The target is a CheW-like domain-containing protein from Wohlfahrtiimonas, and the sequence used here may be a single domain of it. Its binding site consisted of a proline-containing loop, several neighbouring strands and the C-terminal tail, a surface with many nonpolar side chains. The effects on binding described here are predictions, as are the structures, and nothing was measured.

Target sequence: MNIRGIVYTIDNILCITKIDDISEVVQGIKPAPVPLTKEWLVGTIQLRGNIVPVTDILKFSNQSIINRSSEQHKNNILIIQKNEWQFGIKVNRLMGIRVIRATQQEAHQLPPEFSGVPEIVQGMYEIDEGYLYNINLTKLIDHPQFMHPELL

Starting binder, a minibinder of 69 residues: SRELLLLAAREKVEILKFLARLGGEGSWFYKYFVYEFDAFFEYYKELFKDDPEFRKLYKEMQEIKRGVQ

Here is the predicted structure of the unmutated complex.
Amino acid sequence: MNIRGIVYTIDNILCITKIDDISEVVQGIKPAPVPLTKEWLVGTIQLRGNIVPVTDILKFSNQSIINRSSEQHKNNILIIQKNEWQFGIKVNRLMGIRVIRATQQEAHQLPPEFSGVPEIVQGMYEIDEGYLYNINLTKLIDHPQFMHPELL
Amino acid sequence: SRELLLLAAREKVEILKFLARLGGEGSWFYKYFVYEFDAFFEYYKELFKDDPEFRKLYKEMQEIKRGVQ
Repeated sequence: MNIRGIVYTIDNILCITKIDDISEVVQGIKPAPVPLTKEWLVGTIQLRGNIVPVTDILKFSNQSIINRSSEQHKNNILIIQKNEWQFGIKVNRLMGIRVIRATQQEAHQLPPEFSGVPEIVQGMYEIDEGYLYNINLTKLIDHPQFMHPELL
Repeated sequence: SRELLLLAAREKVEILKFLARLGGEGSWFYKYFVYEFDAFFEYYKELFKDDPEFRKLYKEMQEIKRGVQ
């Protein structure tokens, strides 16, 4: 089925998330670290008087990956709002909005970058650039650890 | 272990104090952890009812919870 979404990378993996799942994109703001929390919680940002937690998906999925997220790169953050839940996802590159008119395929072999969060991978598209993974970021709220960034 | 639970109690209150200092009291993220961390304190209050450090932290947690609307 057709999808209209934001294309981005996690590490070097091409991802698309349907535009309706993303409430806004924040660039160039460094999250403020929160003490006594896991490394995959990058920190918080201020959005219109609210603090919004920002997660590094690569670190969340594979907590043995250290410094893979670029502290020196621009902070590209996708903001997800679902009901009362509001959170940010740090991504590597933003590549714009795209409409994909191909049929979604099953992601038979999950990229290792997503091994800890297989539930967010809905499928993939074959495109000229390779595989483009359809990612549902709203499913992170159902992950048993996503809402527990405290160390203890 | 009992030591780890007391450390966890201390750290939960410290996280909430930090988030409040950032101005987060109105945010779902702060409110979520206030309720999640209160559940931790309620679960362990009988085990630690005679521990003065836990009782102090429990009192702080209840004051934090009262501040959430």

In the starting model, the binder's first helix lay along the target loop from P33 to L36 and reached the target's last residue, L152. A connecting loop met target N50 and I51, and the second helix faced the strands and the tail from M147 to E150. Each mutant was built on the best design so far, called the reference, and compared with it. All swaps were in the binder.

## Position 18

The first mutant changed F to H at position 18, in the first helix, where the phenylalanine had rested on target P33, V34 and P35. It ranked higher and became the reference.

The histidine kept the contacts with V34 and P35 and made a hydrogen bond to the backbone of P33. A ring that is both flat and polar probably suited this loop, which offers nonpolar side chains next to an available carbonyl.

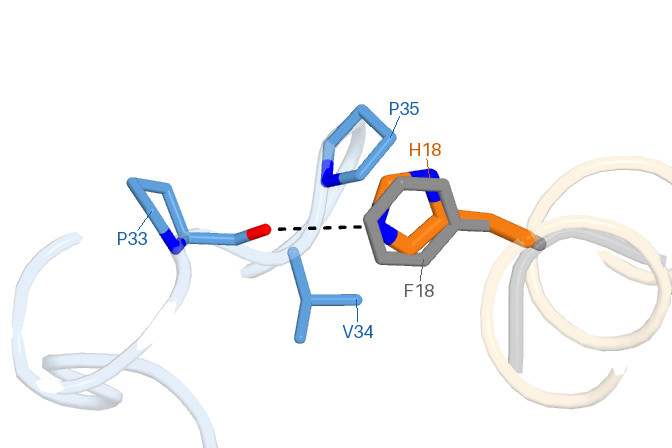
The swap of F to H at position 18 beside target P33, V34 and P35, with the old side chain gray, the new one orange and the target's residues blue. Dashes in these pictures mark polar contacts in a single prediction; only those that persist from model to model count as bonds in the text.

## Position 37

In the second helix, binder F37 lay against target E150. Swapping F to D at position 37 was predicted to be severely damaging.

The mutant could not be placed on the target with confidence, so its contacts were unknown. Aspartate removed a broad packing surface and would have brought a negative charge close to a glutamate, and either could have been responsible.

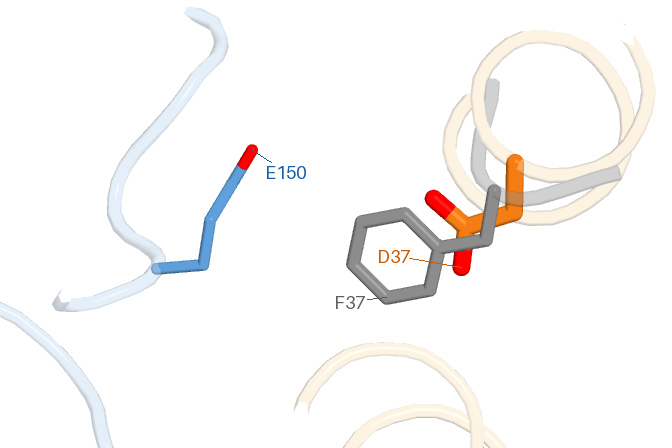
The swap of F to D at position 37, with target E150.

## Position 8

The next swap was A to M at position 8, a first-helix residue in contact with target L152. The modelled interface deteriorated, and the swap was dropped.

Methionine still touched L152, but the hydrogen bond to that residue's backbone passed from binder K12 to binder E11. The longer side chain may have nudged the end of the target's tail into a less favorable position.

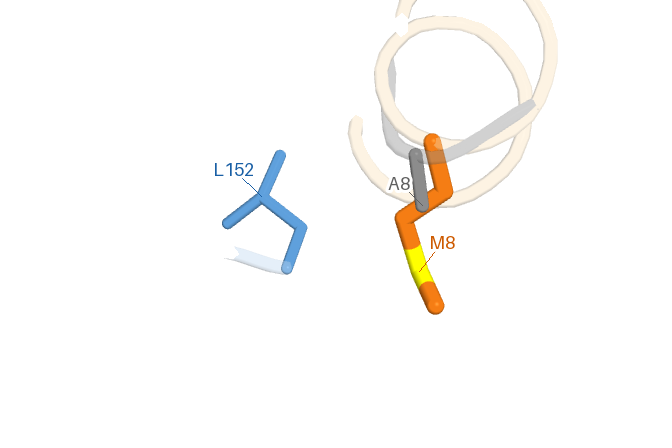
The swap of A to M at position 8, with target L152.

## Positions 22 and 33

This mutant combined L to I at position 22 with F to Y at position 33. Binder L22, in the first helix, had hydrogen-bonded through its backbone to target Q46, while F33, in the second, had sat against target P149. The pair was predicted to be tolerated, with no real gain, and the reference stayed.

Isoleucine kept the backbone bond and added contact with target I51. Tyrosine packed against target M147 and P149 and bonded to the M147 backbone. Meanwhile, binder Y32 lost its own bond to M147, H18 lost its bond to target P33, and F29 left target T44. Gains and losses may have cancelled, though the two swaps could not be judged separately.

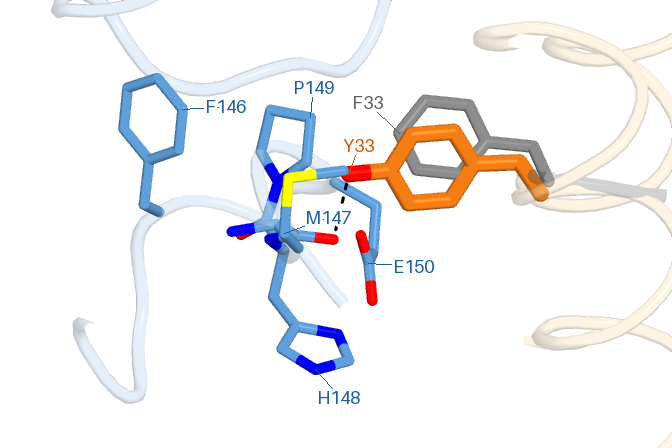
The swap of F to Y at position 33, with the target's tail from F146 to E150.

## Position 36

Binder E36, in the second helix, only grazed target H148. With E to G at position 36, the design ranked far lower.

Glycine made no consistent contact with the target, but losing so faint a contact hardly explained the drop. More likely, its flexible backbone destabilized a helix that carried several other interface residues.

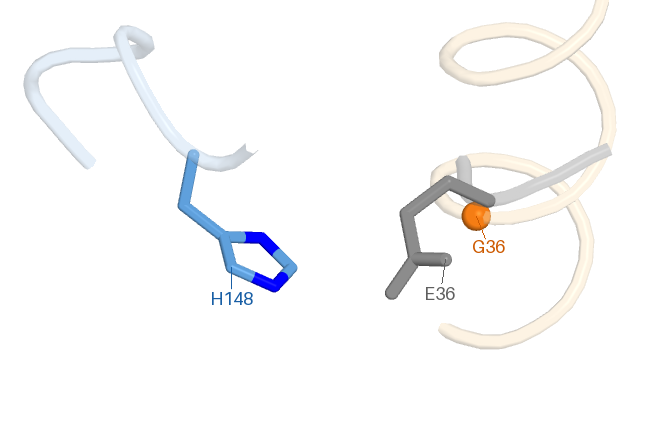
The swap of E to G at position 36, with target H148.

## Position 19

The swap of L to S at position 19 altered a first-helix side chain that lay against target V34 and I51. The modelled interface deteriorated sharply.

No reliable binding arrangement emerged. Serine is short and polar, and it probably could not cover the two nonpolar target residues that leucine had bridged.

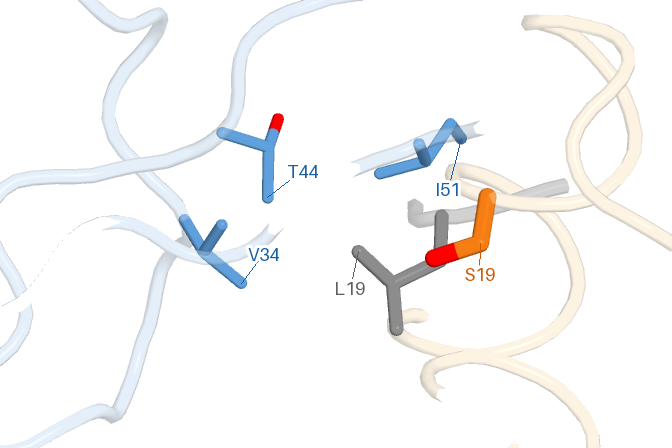
The swap of L to S at position 19, with target V34, T44 and I51.

## Positions 18 and 32

Here H to M at position 18 came with Y to L at position 32. The histidine had bonded to the backbone of target P33 and touched V34 and P35. The tyrosine, in the second helix, had packed against target M147 and bonded to its backbone. This mutant ranked far below the reference.

Its placement on the target was uncertain. Both helices had lost a ring and a hydrogen-bonding group at once, and the result did not show which swap mattered or whether those bonds were the cause.

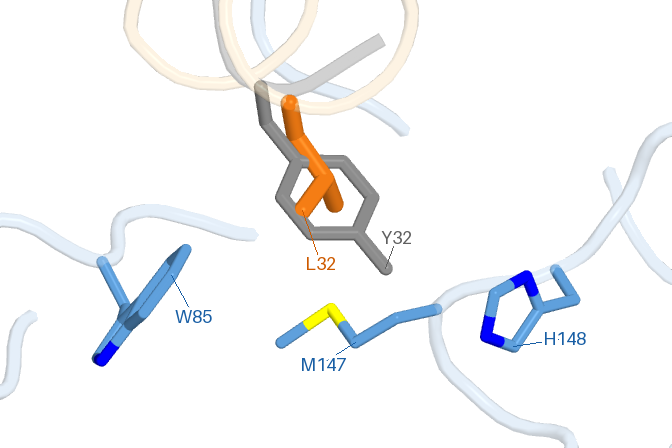
The swap of Y to L at position 32, with target W85, M147 and H148.

## Positions 14 and 28

Another mutant paired E to P at position 14 with W to A at position 28. Binder E14, midway along the first helix, had touched target L36. W28, at the start of the second, had contacted target E84, W85 and M147. Together the swaps were predicted to be highly damaging.

Proline scarcely reached L36, and alanine retained only W85. Proline tends to break a helix, while alanine cannot fill the space left by a tryptophan, so either or both could have caused the decline.

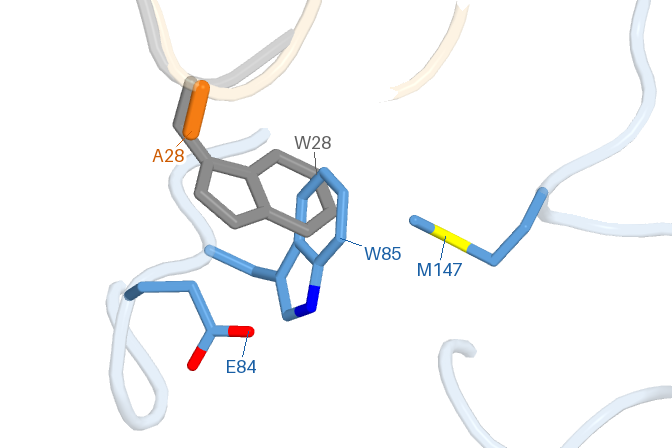
The swap of W to A at position 28, with target E84, W85 and M147.

## Position 11

Binder E11, in the first helix, spanned target L36 and L152. The design with E to D at position 11 ranked about level with the reference and was not carried forward.

The shorter aspartate kept its charge and its contact with L36 but no longer reached L152. That contact apparently contributed little, perhaps because other binder residues also held L152.

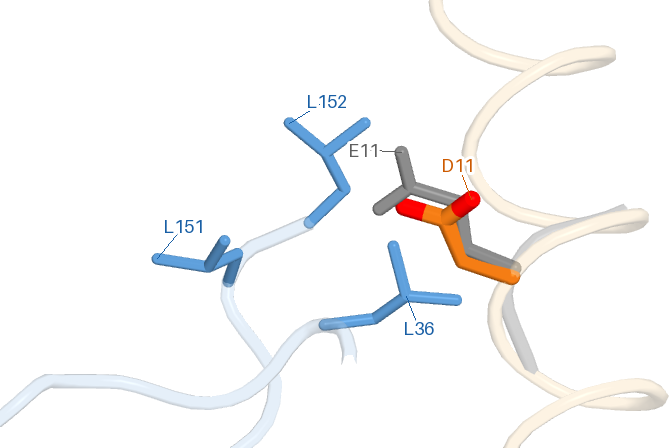
The swap of E to D at position 11, with target L36, L151 and L152.

## Position 33

The following mutant changed F to L at position 33, where the ring had rested on target P149. The modelled interface improved, and this design, carrying H18 and L33, became the reference.

Leucine kept the P149 contact. Nearby, binder F29 gave up target I51 and gained P149, while binder I15 picked up target T37. A smaller nonpolar side chain may have let both helices settle more comfortably against the target.

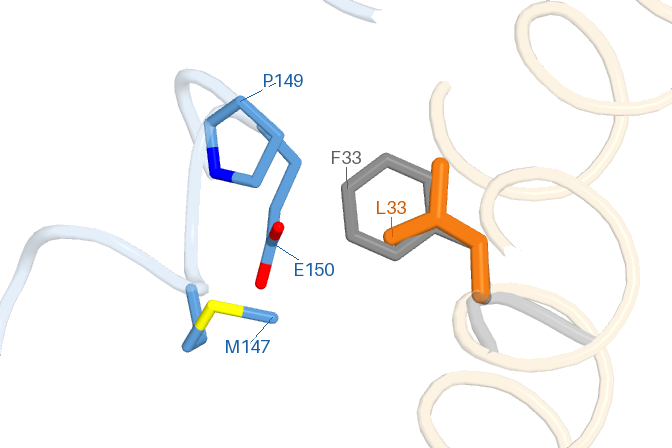
The swap of F to L at position 33, with target M147, P149 and E150.

## Position 27

In the loop between the helices, binder S27 touched target N50 and I51 and hydrogen-bonded to the I51 backbone. Swapping S to G at position 27 gave a design that ranked lower.

Glycine bonded through its backbone to N50, and binder L22 gained contact with target A32, but the links to I51 were gone. The serine side chain had probably helped fix the loop against that strand, and glycine may also have made the loop more mobile.

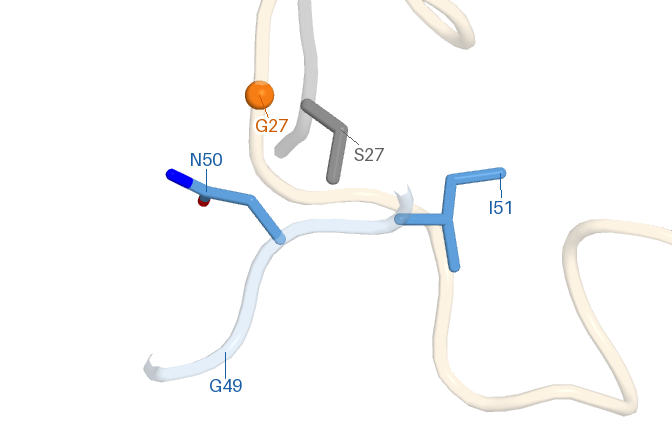
The swap of S to G at position 27, with target G49, N50 and I51.

## Position 19 again

The leucine against target V34 and I51 was next changed from L to F at position 19. The swap was predicted to be very damaging.

As with serine, the binder had no dependable placement. Phenylalanine is nonpolar but larger and more rigid than leucine. Taken together, the two results suggested that this spot needed the right size and shape as well as nonpolar character.

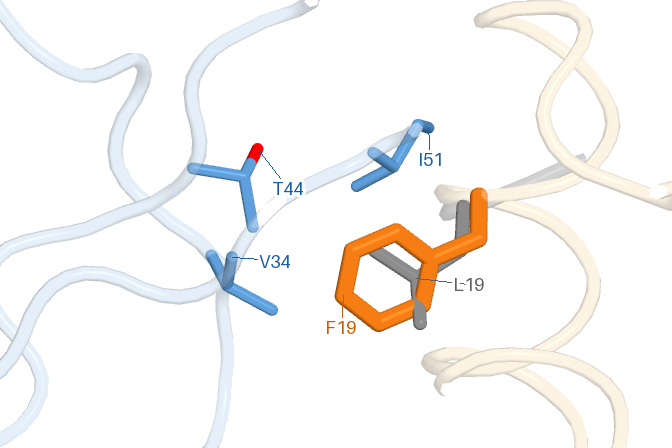
The swap of L to F at position 19, with target V34, T44 and I51.

## Positions 32 and 36

This mutant carried Y to I at position 32 and E to W at position 36, a turn apart on the second helix. The tyrosine had contacted target W85 and M147 and bonded to the M147 backbone, whereas the glutamate had only brushed target H148. The combination was predicted to be advantageous, and both swaps joined the reference.

Isoleucine kept only the packing on M147, and tryptophan now lay against H148. Binder H18 lost its bond to target P33 and its contact with V34. Added ring surface against the tail may have outweighed these losses, but neither swap was tested alone. The hydrogen bonds from positions 18 and 32 were evidently dispensable in this setting, so their loss alone was a doubtful explanation for the earlier result with M18 and L32.

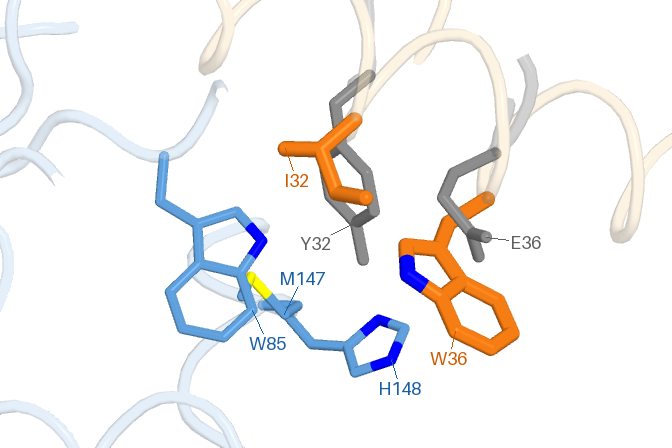
The swaps of Y to I at position 32 and E to W at position 36, with target W85, M147 and H148.

## Position 37 again

Binder F37 still rested on target E150 when it was swapped from F to Y at position 37. The modelled interface was neither clearly better nor worse, and phenylalanine was retained.

Tyrosine preserved the packing and added a hydrogen bond to E150. Such a bond may gain little when water can serve the same purpose. Set beside the aspartate result, this suggested that an uncharged ring suited the position, with or without a hydroxyl.

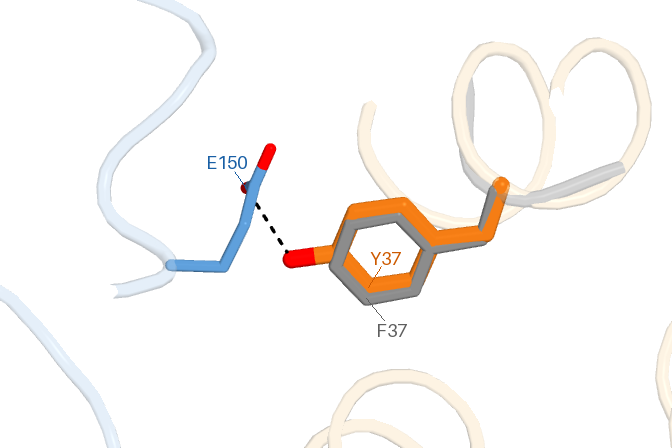
The swap of F to Y at position 37, with target E150.

## Position 4

Near the start of the first helix, binder L4 touched target L152. The swap of L to I at position 4 was predicted to be tolerated, leaving the reference unchanged.

Isoleucine made only marginal contact with L152. Close packing at this edge of the interface seemed to count for little.

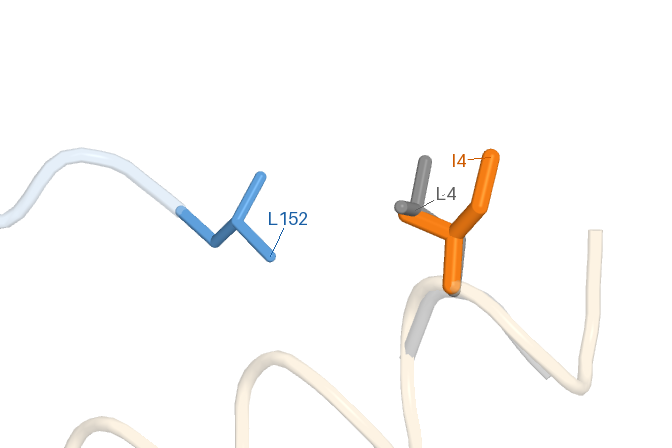
The swap of L to I at position 4, with target L152.

## Position 14

By this point binder E14 made only slight contact with target L36. A mutant with E to I at position 14 ranked about the same as the reference and was not kept.

Isoleucine packed against L36, and binder H18 regained target V34, but the added contacts brought no clear benefit. Glutamate was evidently not essential here, so the earlier drop with P14 and A28 more likely came from the proline itself, the missing tryptophan or both.

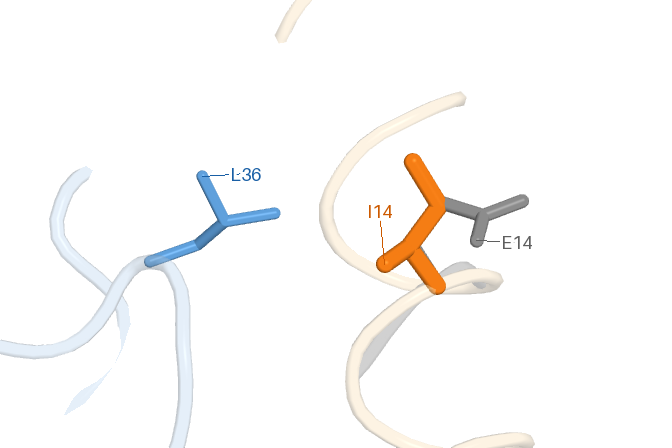
The swap of E to I at position 14, with target L36.

## The best design and what the predictions favor

The best design carried F to H at position 18, Y to I at position 32, F to L at position 33 and E to W at position 36. It ranked far higher than the starting binder, and its interface was predicted with confidence.

Final binder: SRELLLLAAREKVEILKHLARLGGEGSWFYKILVYWFDAFFEYYKELFKDDPEFRKLYKEMQEIKRGVQ

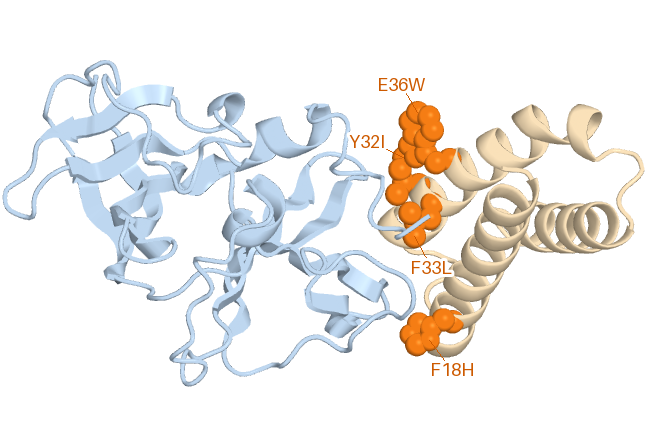
The whole final complex, with the target pale blue, the binder pale orange and the side chains that differ from the start as orange spheres.

On the first helix, the predictions favored leucine at position 19 against target V34 and I51, histidine over phenylalanine at 18 beside target P35, and a small residue at 8 beside target L152. Binder I15 covered target L36, T37 and E150 but was never varied. Positions 4, 11 and 14 accepted some change. In the loop, serine at 27 was preferred, with its bond to the backbone of target I51.

On the second helix, binder W28 contacted target P53, E84 to F87, I141 and M147, and F29 met target T44, P53 and P149. Both looked worth keeping, though neither was tested alone. Along the target's tail, the predictions favored leucine at 33 on P149, an uncharged aromatic ring at 37 on E150, and the pairing of isoleucine at 32 on M147 with tryptophan at 36 on H148.

They argued against serine or phenylalanine at 19, methionine at 8, aspartate at 37, glycine at 27 or 36, and the pairs P14 with A28 and M18 with L32. Overall, they favored well-fitted, mostly nonpolar side chains on intact helices, while extra contacts or hydrogen bonds were no guarantee of better predicted binding.